Nanobody variants against a fungal NIPSNAP domain

The target is a NIPSNAP domain-containing protein from Sordariomycetes.

Target sequence: MKISFAFLFALPATLARQQPPTELRSYTLATVNATNQYVQIWKKHIESLKQFNITTRAVWTPEGNDKQVMALVQYAIGDDPADVGAAYMASEAFTNDMVGFNFSNFESVVSTVLDPTSFSPVL

Starting nanobody, numbered sequentially along the chain: EVQLLESGGGEVQPGGSLRLSCAASGFTLSKSNISWYRQAPGKQREWVSIILPKDFTLYAESVKGRFTISRDNAKNTLYLQMSSLRAEDTAVYYCARSTAFFSMDPGGTYDYWGQGTLVTVKP

Folding the sequences together gives this model.
């Protein structure tokens, strides 16, 4: 008797998330000046993100690319990164951080939500 | 249930205009990061535009100055006003909700997509 495909696709919908969702954000800016400006804004973002239970683990500028900023952030266990991220962007805290920054300076933004492997160190 | 429904596609001459709509249900559009994407036959899906909370907008370089994204929060509807249309704008247009903070490329993560609306710009 062949096992039906229905059994093969009847896996549980989701497992409970055991670690905080982690998100790698990669920003490419239009100019070196805009990049430097956005690096300074990240000093403010580190503090304003805490109001939304989002912890900043690192902020980097990659070697060999002077128009890029990268950040690693973690959300609280049980939070949805898209919902919490949108709420942060709607906030006065985010608006205040971004005063004087022209959003058209973002050439690219890539955000990836990551689940740690079972062997990954806890951040 | 989250649903996104695109409409407003059709045939148009070069230099013409169209307005696309994306009716959202099952979530509040103004609290979400929503993008327009397009996919031409035989090509990879490409990001077109995003509207963020507080009505910040970003555009792919290929459409900057010709397309305008907007939304009507009372109708929970996203729009894409397209003008100065070119043959290379011919594609199926989709709206999509991100599962991440936001992304401006096809490699982002998205949990909900519309069924698409076809825009044909005659050569």
């Amino acid at each position: 008797m062949k096992i039906s495909f229905a059994f093969l696709f009847a896996l549980p919908a989701t497992l409970a998330r055991q670690q905080p969702p982690t998100e790698l954000r990669s920003y490419t800016l239009a100019t070196v000046n805009a990049t430097n400006q956005y690096v300074q804004i990240w000093k403010k973002h580190i503090e304003s993100l805490k109001q939304f239970n989002i912890t900043t683990r690192a902020v980097w500028t990659p070697e060999g690319n002077d128009k890029q900023v990268m950040a690693l952030v973690q959300y609280a266990i049980g939070d949805d990164p898209a919902d919490v991220g949108a709420a942060y962007m709607a906030s006065e805290a985010f608006t205040n951080d971004m005063v004087g920054f022209n959003f058209s300076n973002f050439e690219s933004v890539v955000s990836t939500v990551l689940d740690p492997t079972s062997f990954s160190p806890v951040l | 249930e989250v649903q996104l429904l695109e409409s407003g596609g059709g045939e148009v001459q070069p230099g013409g205009s169209l307005r696309l709509s994306c009716a959202a249900s099952g979530f509040t559009l103004s609290k979400s990061n929503i993008s327009w994407y397009r996919q031409a036959p035989g090509k990879q899906r490409e990001w077109v535009s995003i509207i963020l909370p507080k009505d910040f907008t970003l555009y792919a370089e290929s459409v900057k100055g010709r397309f305008t994204i907007s939304r009507d929060n009372a109708k929970n509807t996203l729009y894409l006003q397209m003008s100065s249309l070119r043959a290379e704008d011919t594609a199926v247009y989709y709206c999509a909700r991100s599962t991440a903070f936001f992304s401006m490329d096809p490699g982002g993560t998205y949990d909900y997509w519309g069924q698409g609306t076809l825009v044909t710009v005659k050569p």

All structures and binding effects described here are predicted by computation, not measured at the bench.

1. The thing to know about changing binder leucine 52 to alanine and leucine 58 to arginine is that it greatly weakens the predicted interaction. In the parent sequence, both CDR2 leucines rest against target Phe103, and Leu52 also meets target Met89. The variant cannot be placed reliably on the target. Lost hydrophobic contact is a plausible cause, though neither change is isolated.

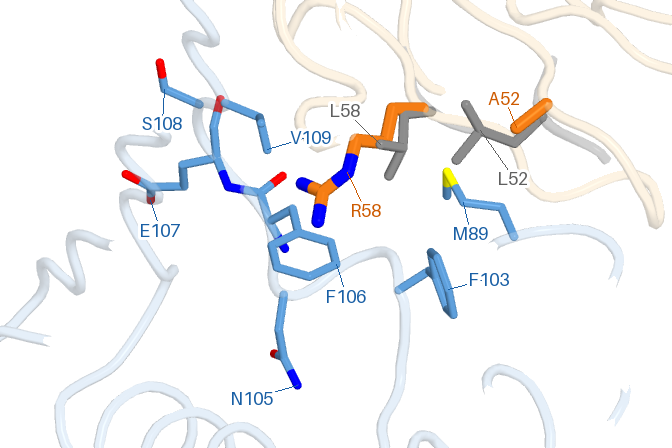
Leucine 52 to alanine and leucine 58 to arginine, overlaid on the parent pose, with old side chains gray, new ones orange, and target residues including Met89 and Phe103 blue. In every panel, a dashed line is a polar contact in that particular model; only those that persist from model to model count as bonds in the text.

2. Swapped into the parent sequence, alanine 100 to glycine boosts predicted binding. In CDR3, Ala100 touches target Ser111, whereas Gly100 forms a backbone hydrogen bond with target Pro81. Its neighbours gain too: binder Thr99 contacts target Ala82 and bonds to its backbone, and binder Phe101 reaches target Phe94. Removing the methyl group may let the loop settle more closely. Gly100 is carried forward.

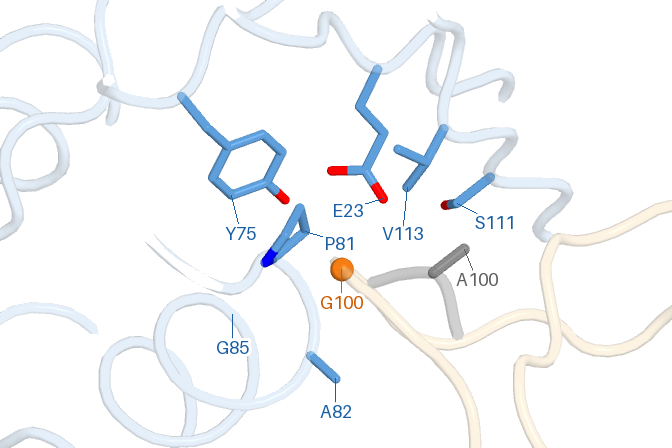
Alanine 100 to glycine, with target Glu23, Pro81, Ala82 and Ser111.

3. The variant with glycine 100 to valine and aspartate 105 to arginine has much lower predicted affinity than the parent sequence. Val100 trades the bond with target Pro81 for contact with target Ser111 and Val113, while binder Thr99 and Thr109 lose hydrogen bonds. Arg105 touches target Val110, as the aspartate does. The contacts cast suspicion on the branched valine, but the charge reversal could also contribute.

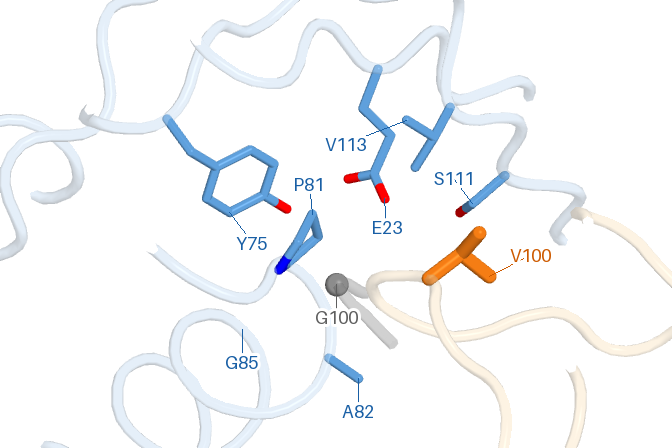
Glycine 100 to valine, with target Pro81, Ser111 and Val113.

4. If leucine 58 is changed to serine and phenylalanine 102 to proline, binding is expected to be severely compromised. Binder Leu58 normally lies against target Phe103. Binder Phe102 sits among target Met89, Phe106 and Val109, with its backbone bonded to target Ser111. Proline has neither an aromatic ring nor a backbone NH, and serine offers little hydrophobic surface, so either could explain why no dependable binding arrangement emerges.

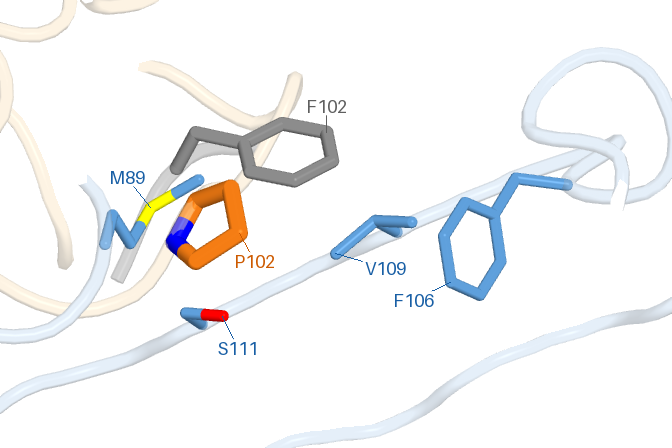
Phenylalanine 102 to proline, overlaid on the parent pose, with target Met89, Phe106, Val109 and Ser111.

5. The main point about leucine 52 to histidine is that it sharply weakens the modelled interaction. This change alone leaves the nanobody's position on the target uncertain. The flat, polar imidazole is probably a poor substitute for leucine against the nonpolar side chains of target Met89 and Phe103.

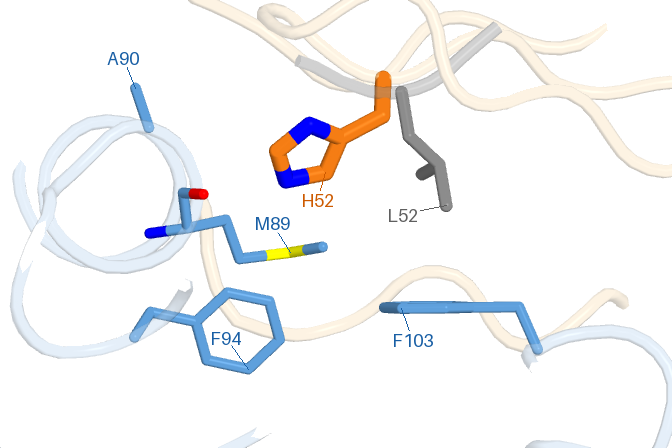
Leucine 52 to histidine, overlaid on the parent pose, with target Met89, Ala90, Phe94 and Phe103.

6. Introduced into the parent sequence, glycine 100 to isoleucine badly impairs predicted binding. Ile100 leans on target Arg25 and Ser111 instead of bonding with target Pro81. Binder Thr99, Phe101 and Ser103 also lose their hydrogen bonds to target Ala82, Glu23 and Ser111, respectively. A bulky side chain here seems to find its own contacts at the expense of the surrounding loop.

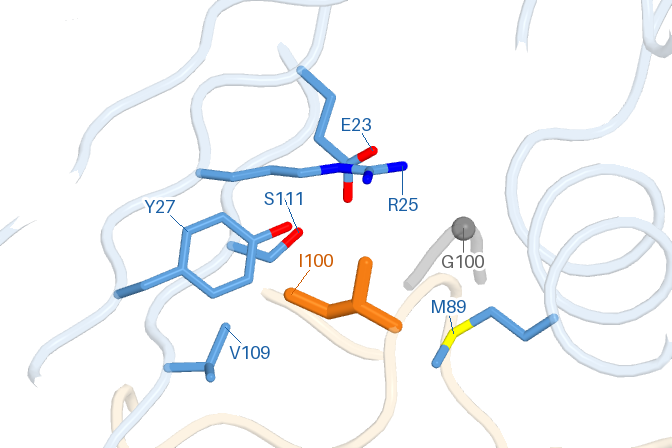
Glycine 100 to isoleucine, with the parent overlaid on the variant pose, beside target Glu23, Arg25 and Ser111.

7. For serine 103 to tyrosine, computed affinity is far below that of the parent sequence. Binder Ser103 hydrogen-bonds to the backbone of target Ser111, while tyrosine merely rests against that residue. The bonds from binder Thr99, Gly100 and Phe101 to target Ala82, Pro81 and Glu23 disappear as well. Tyrosine retains a hydroxyl, but probably holds it too far out to do serine's job.

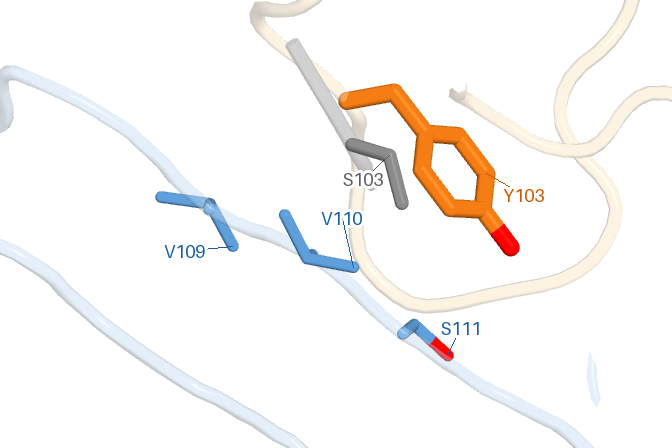
Serine 103 to tyrosine, with target Val109, Val110 and Ser111.

8. If glycine 108 is changed to leucine, binding is expected to stay about the same. Binder Gly108 only grazes target Val110 and Ser111, and leucine finds no lasting contact. The nanobody shifts, losing the bonds to target Ala82, Pro81 and Glu23, while its Lys54, Phe56 and Leu58 gain contacts with target Ala90, Phe94 and Ser104. These gains may offset the losses. The parent sequence keeps Gly108.

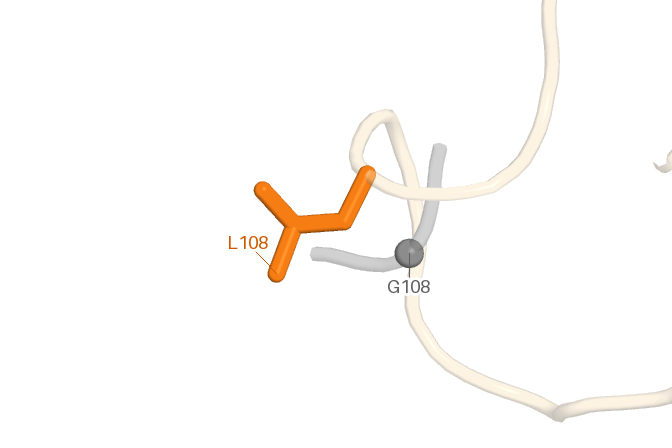
Glycine 108 to leucine, with the parent overlaid on the variant pose and no target residue near enough to draw.

9. What matters about serine 32 to tyrosine is that it strengthens the predicted interaction. In CDR1, Ser32 scarcely reaches target Ala86. Tyrosine lays its ring against that residue and hydrogen-bonds to target Asp83. Here the extra length appears useful, spanning a gap to the target helix. Tyr32 joins Gly100 in the parent sequence.

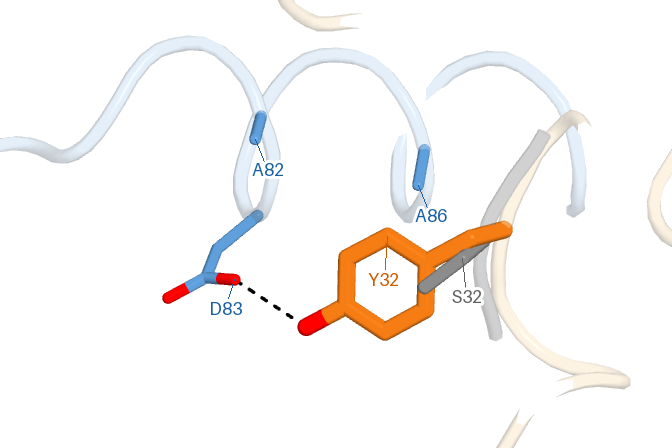
Serine 32 to tyrosine, with target Ala82, Asp83 and Ala86.

10. Placed in the parent sequence, leucine 52 to lysine severely impairs modelled binding. As with histidine, no trustworthy complex is obtained. Lysine has a long hydrocarbon stem, but its charged tip is likely to be costly beside target Met89 and Phe103, where leucine supplies a wholly nonpolar surface.

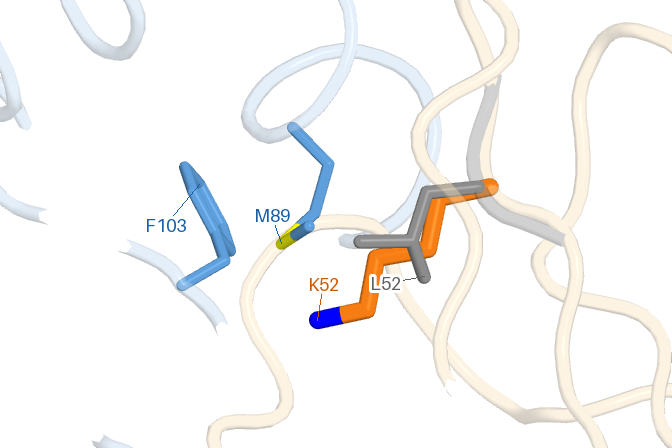
Leucine 52 to lysine, overlaid on the parent pose, with target Met89 and Phe103.

11. The variant combining phenylalanine 101 to methionine with phenylalanine 102 to serine has far lower predicted affinity. In the parent sequence, Phe101 contacts target Arg25, Tyr27, Met89, Phe94 and Val109, and Phe102 extends the cluster to target Phe106. Without these rings, the bound orientation is unresolved. They probably form a hydrophobic anchor, although this variant cannot separate their contributions.

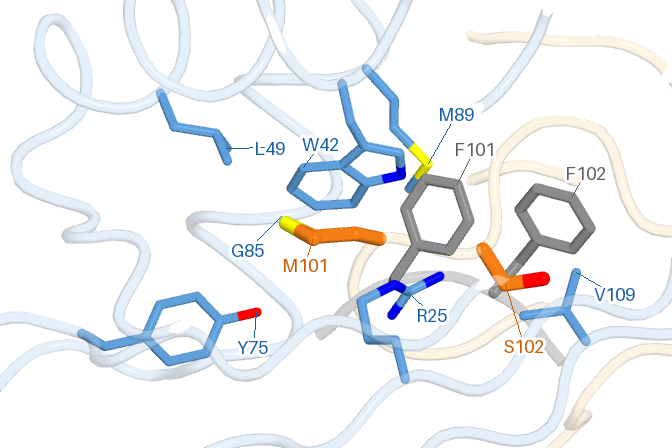
Phenylalanine 101 to methionine and phenylalanine 102 to serine, with target Arg25, Met89 and Val109.

12. If glycine 100 is changed to serine, binding is predicted to suffer greatly. Ser100 hydrogen-bonds to target Glu23 in place of target Pro81, and binder Thr99 gains a backbone bond with target Ala82. However, binder Thr99, Phe102 and Thr109 lose their packing against target Ala82, Phe106 and Val113. Even a small polar side chain fares poorly, suggesting that the loop needs glycine's compactness or backbone freedom.

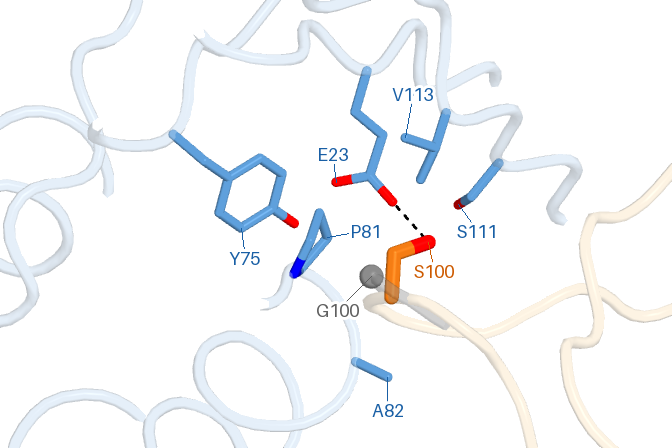
Glycine 100 to serine, with target Glu23, Pro81, Ala82 and Val113.

13. The thing to note about phenylalanine 101 to tyrosine is that it greatly weakens the computed interaction. Tyr101 hydrogen-bonds to target Tyr27, but gives up contact with target Phe94 and Val109 and the bond to target Glu23. Binder Ser103 gains a bond to target Val109, while binder Thr109 loses its bonds to target Ser111 and Val113. Accommodating the added hydroxyl may displace both ring and loop.

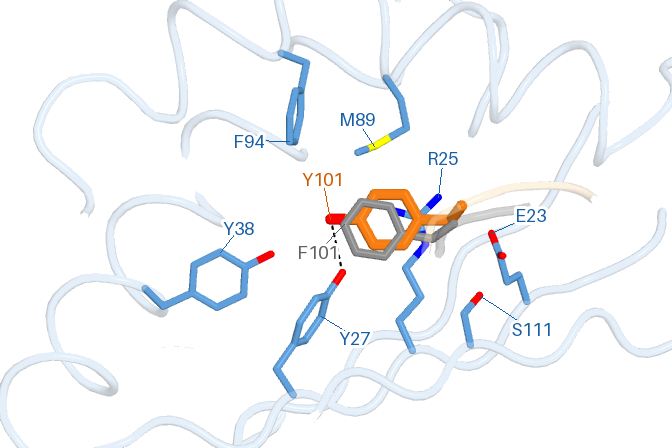
Phenylalanine 101 to tyrosine, with target Glu23, Arg25, Tyr27, Met89 and Phe94.

14. Swapped in together, asparagine 33 to proline and threonine 99 to serine improve predicted binding. Pro33 sits against target Met89, which asparagine only brushes. Ser99 bonds backbone to backbone with target Ala82, without threonine's packing on target Ala82 and Val113. Binder Gly100 loses its bond to target Pro81, so that bond appears dispensable, and binder Thr109 loses packing on target Val113. These mixed contacts do not fully explain the gain, and neither change can be credited alone. Both are carried forward.

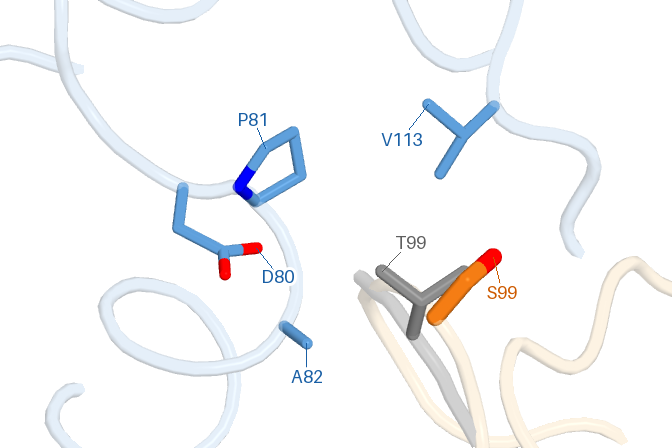
Threonine 99 to serine, with target Asp80, Pro81, Ala82 and Val113.

15. With methionine 104 to arginine and aspartate 105 to glutamate, predicted affinity falls far below that of the parent sequence. Arg104 keeps the backbone pairing with target Val109 and adds bonds to the backbone of target Phe106 and Glu107, but lacks methionine's packing on Phe106. Glu105 still touches target Val110 and adds a bond to target Ser108. The new polar contacts may not repay the lost hydrophobic contact and the cost of stripping water from charged groups. Neither change is kept.

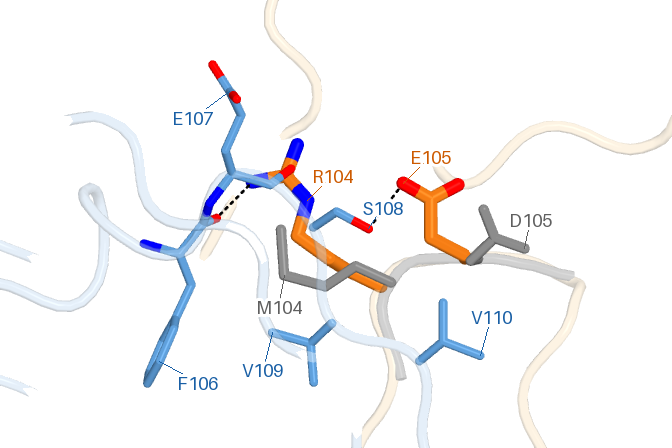
Methionine 104 to arginine and aspartate 105 to glutamate, with target Phe106 through Val110.

The best design in the series carries Tyr32, Pro33, Ser99 and Gly100. It is predicted to bind far better than the starting nanobody, with a confidently modelled interface.

Final sequence: EVQLLESGGGEVQPGGSLRLSCAASGFTLSKYPISWYRQAPGKQREWVSIILPKDFTLYAESVKGRFTISRDNAKNTLYLQMSSLRAEDTAVYYCARSSGFFSMDPGGTYDYWGQGTLVTVKP

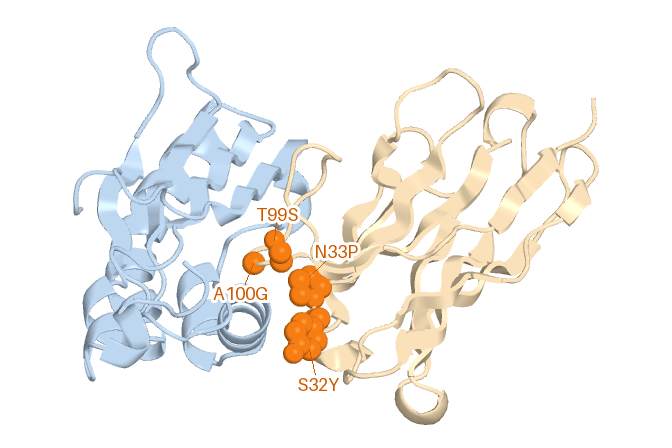
The whole final complex, with the target pale blue, the binder pale orange, and side chains that differ from the start as orange spheres.

Against this target, the predictions favor hydrophobic contact supported by backbone hydrogen bonds. In CDR3, binder Phe101 and Phe102 cover the surface around target Met89 and Val109, with Met104 alongside target Phe106. Binder Ser103, Met104 and Thr109 bond to the backbone of the target strand running from Val109 to Val113. Glycine is preferred at binder position 100 over every alternative tried, and short serine over tyrosine at 103.

Around this core, the predictions favor leucine at binder position 52, which joins Phe56 and Leu58 against target Phe103. They also favor a tyrosine at binder position 32 that reaches target Asp83, and Pro33 paired with Ser99. They argue against histidine or lysine at binder position 52, a hydroxyl on the ring at 101, and Arg104 combined with Glu105. An added hydrogen bond looks most useful when it leaves the existing hydrophobic contacts and the fit of CDR3 intact.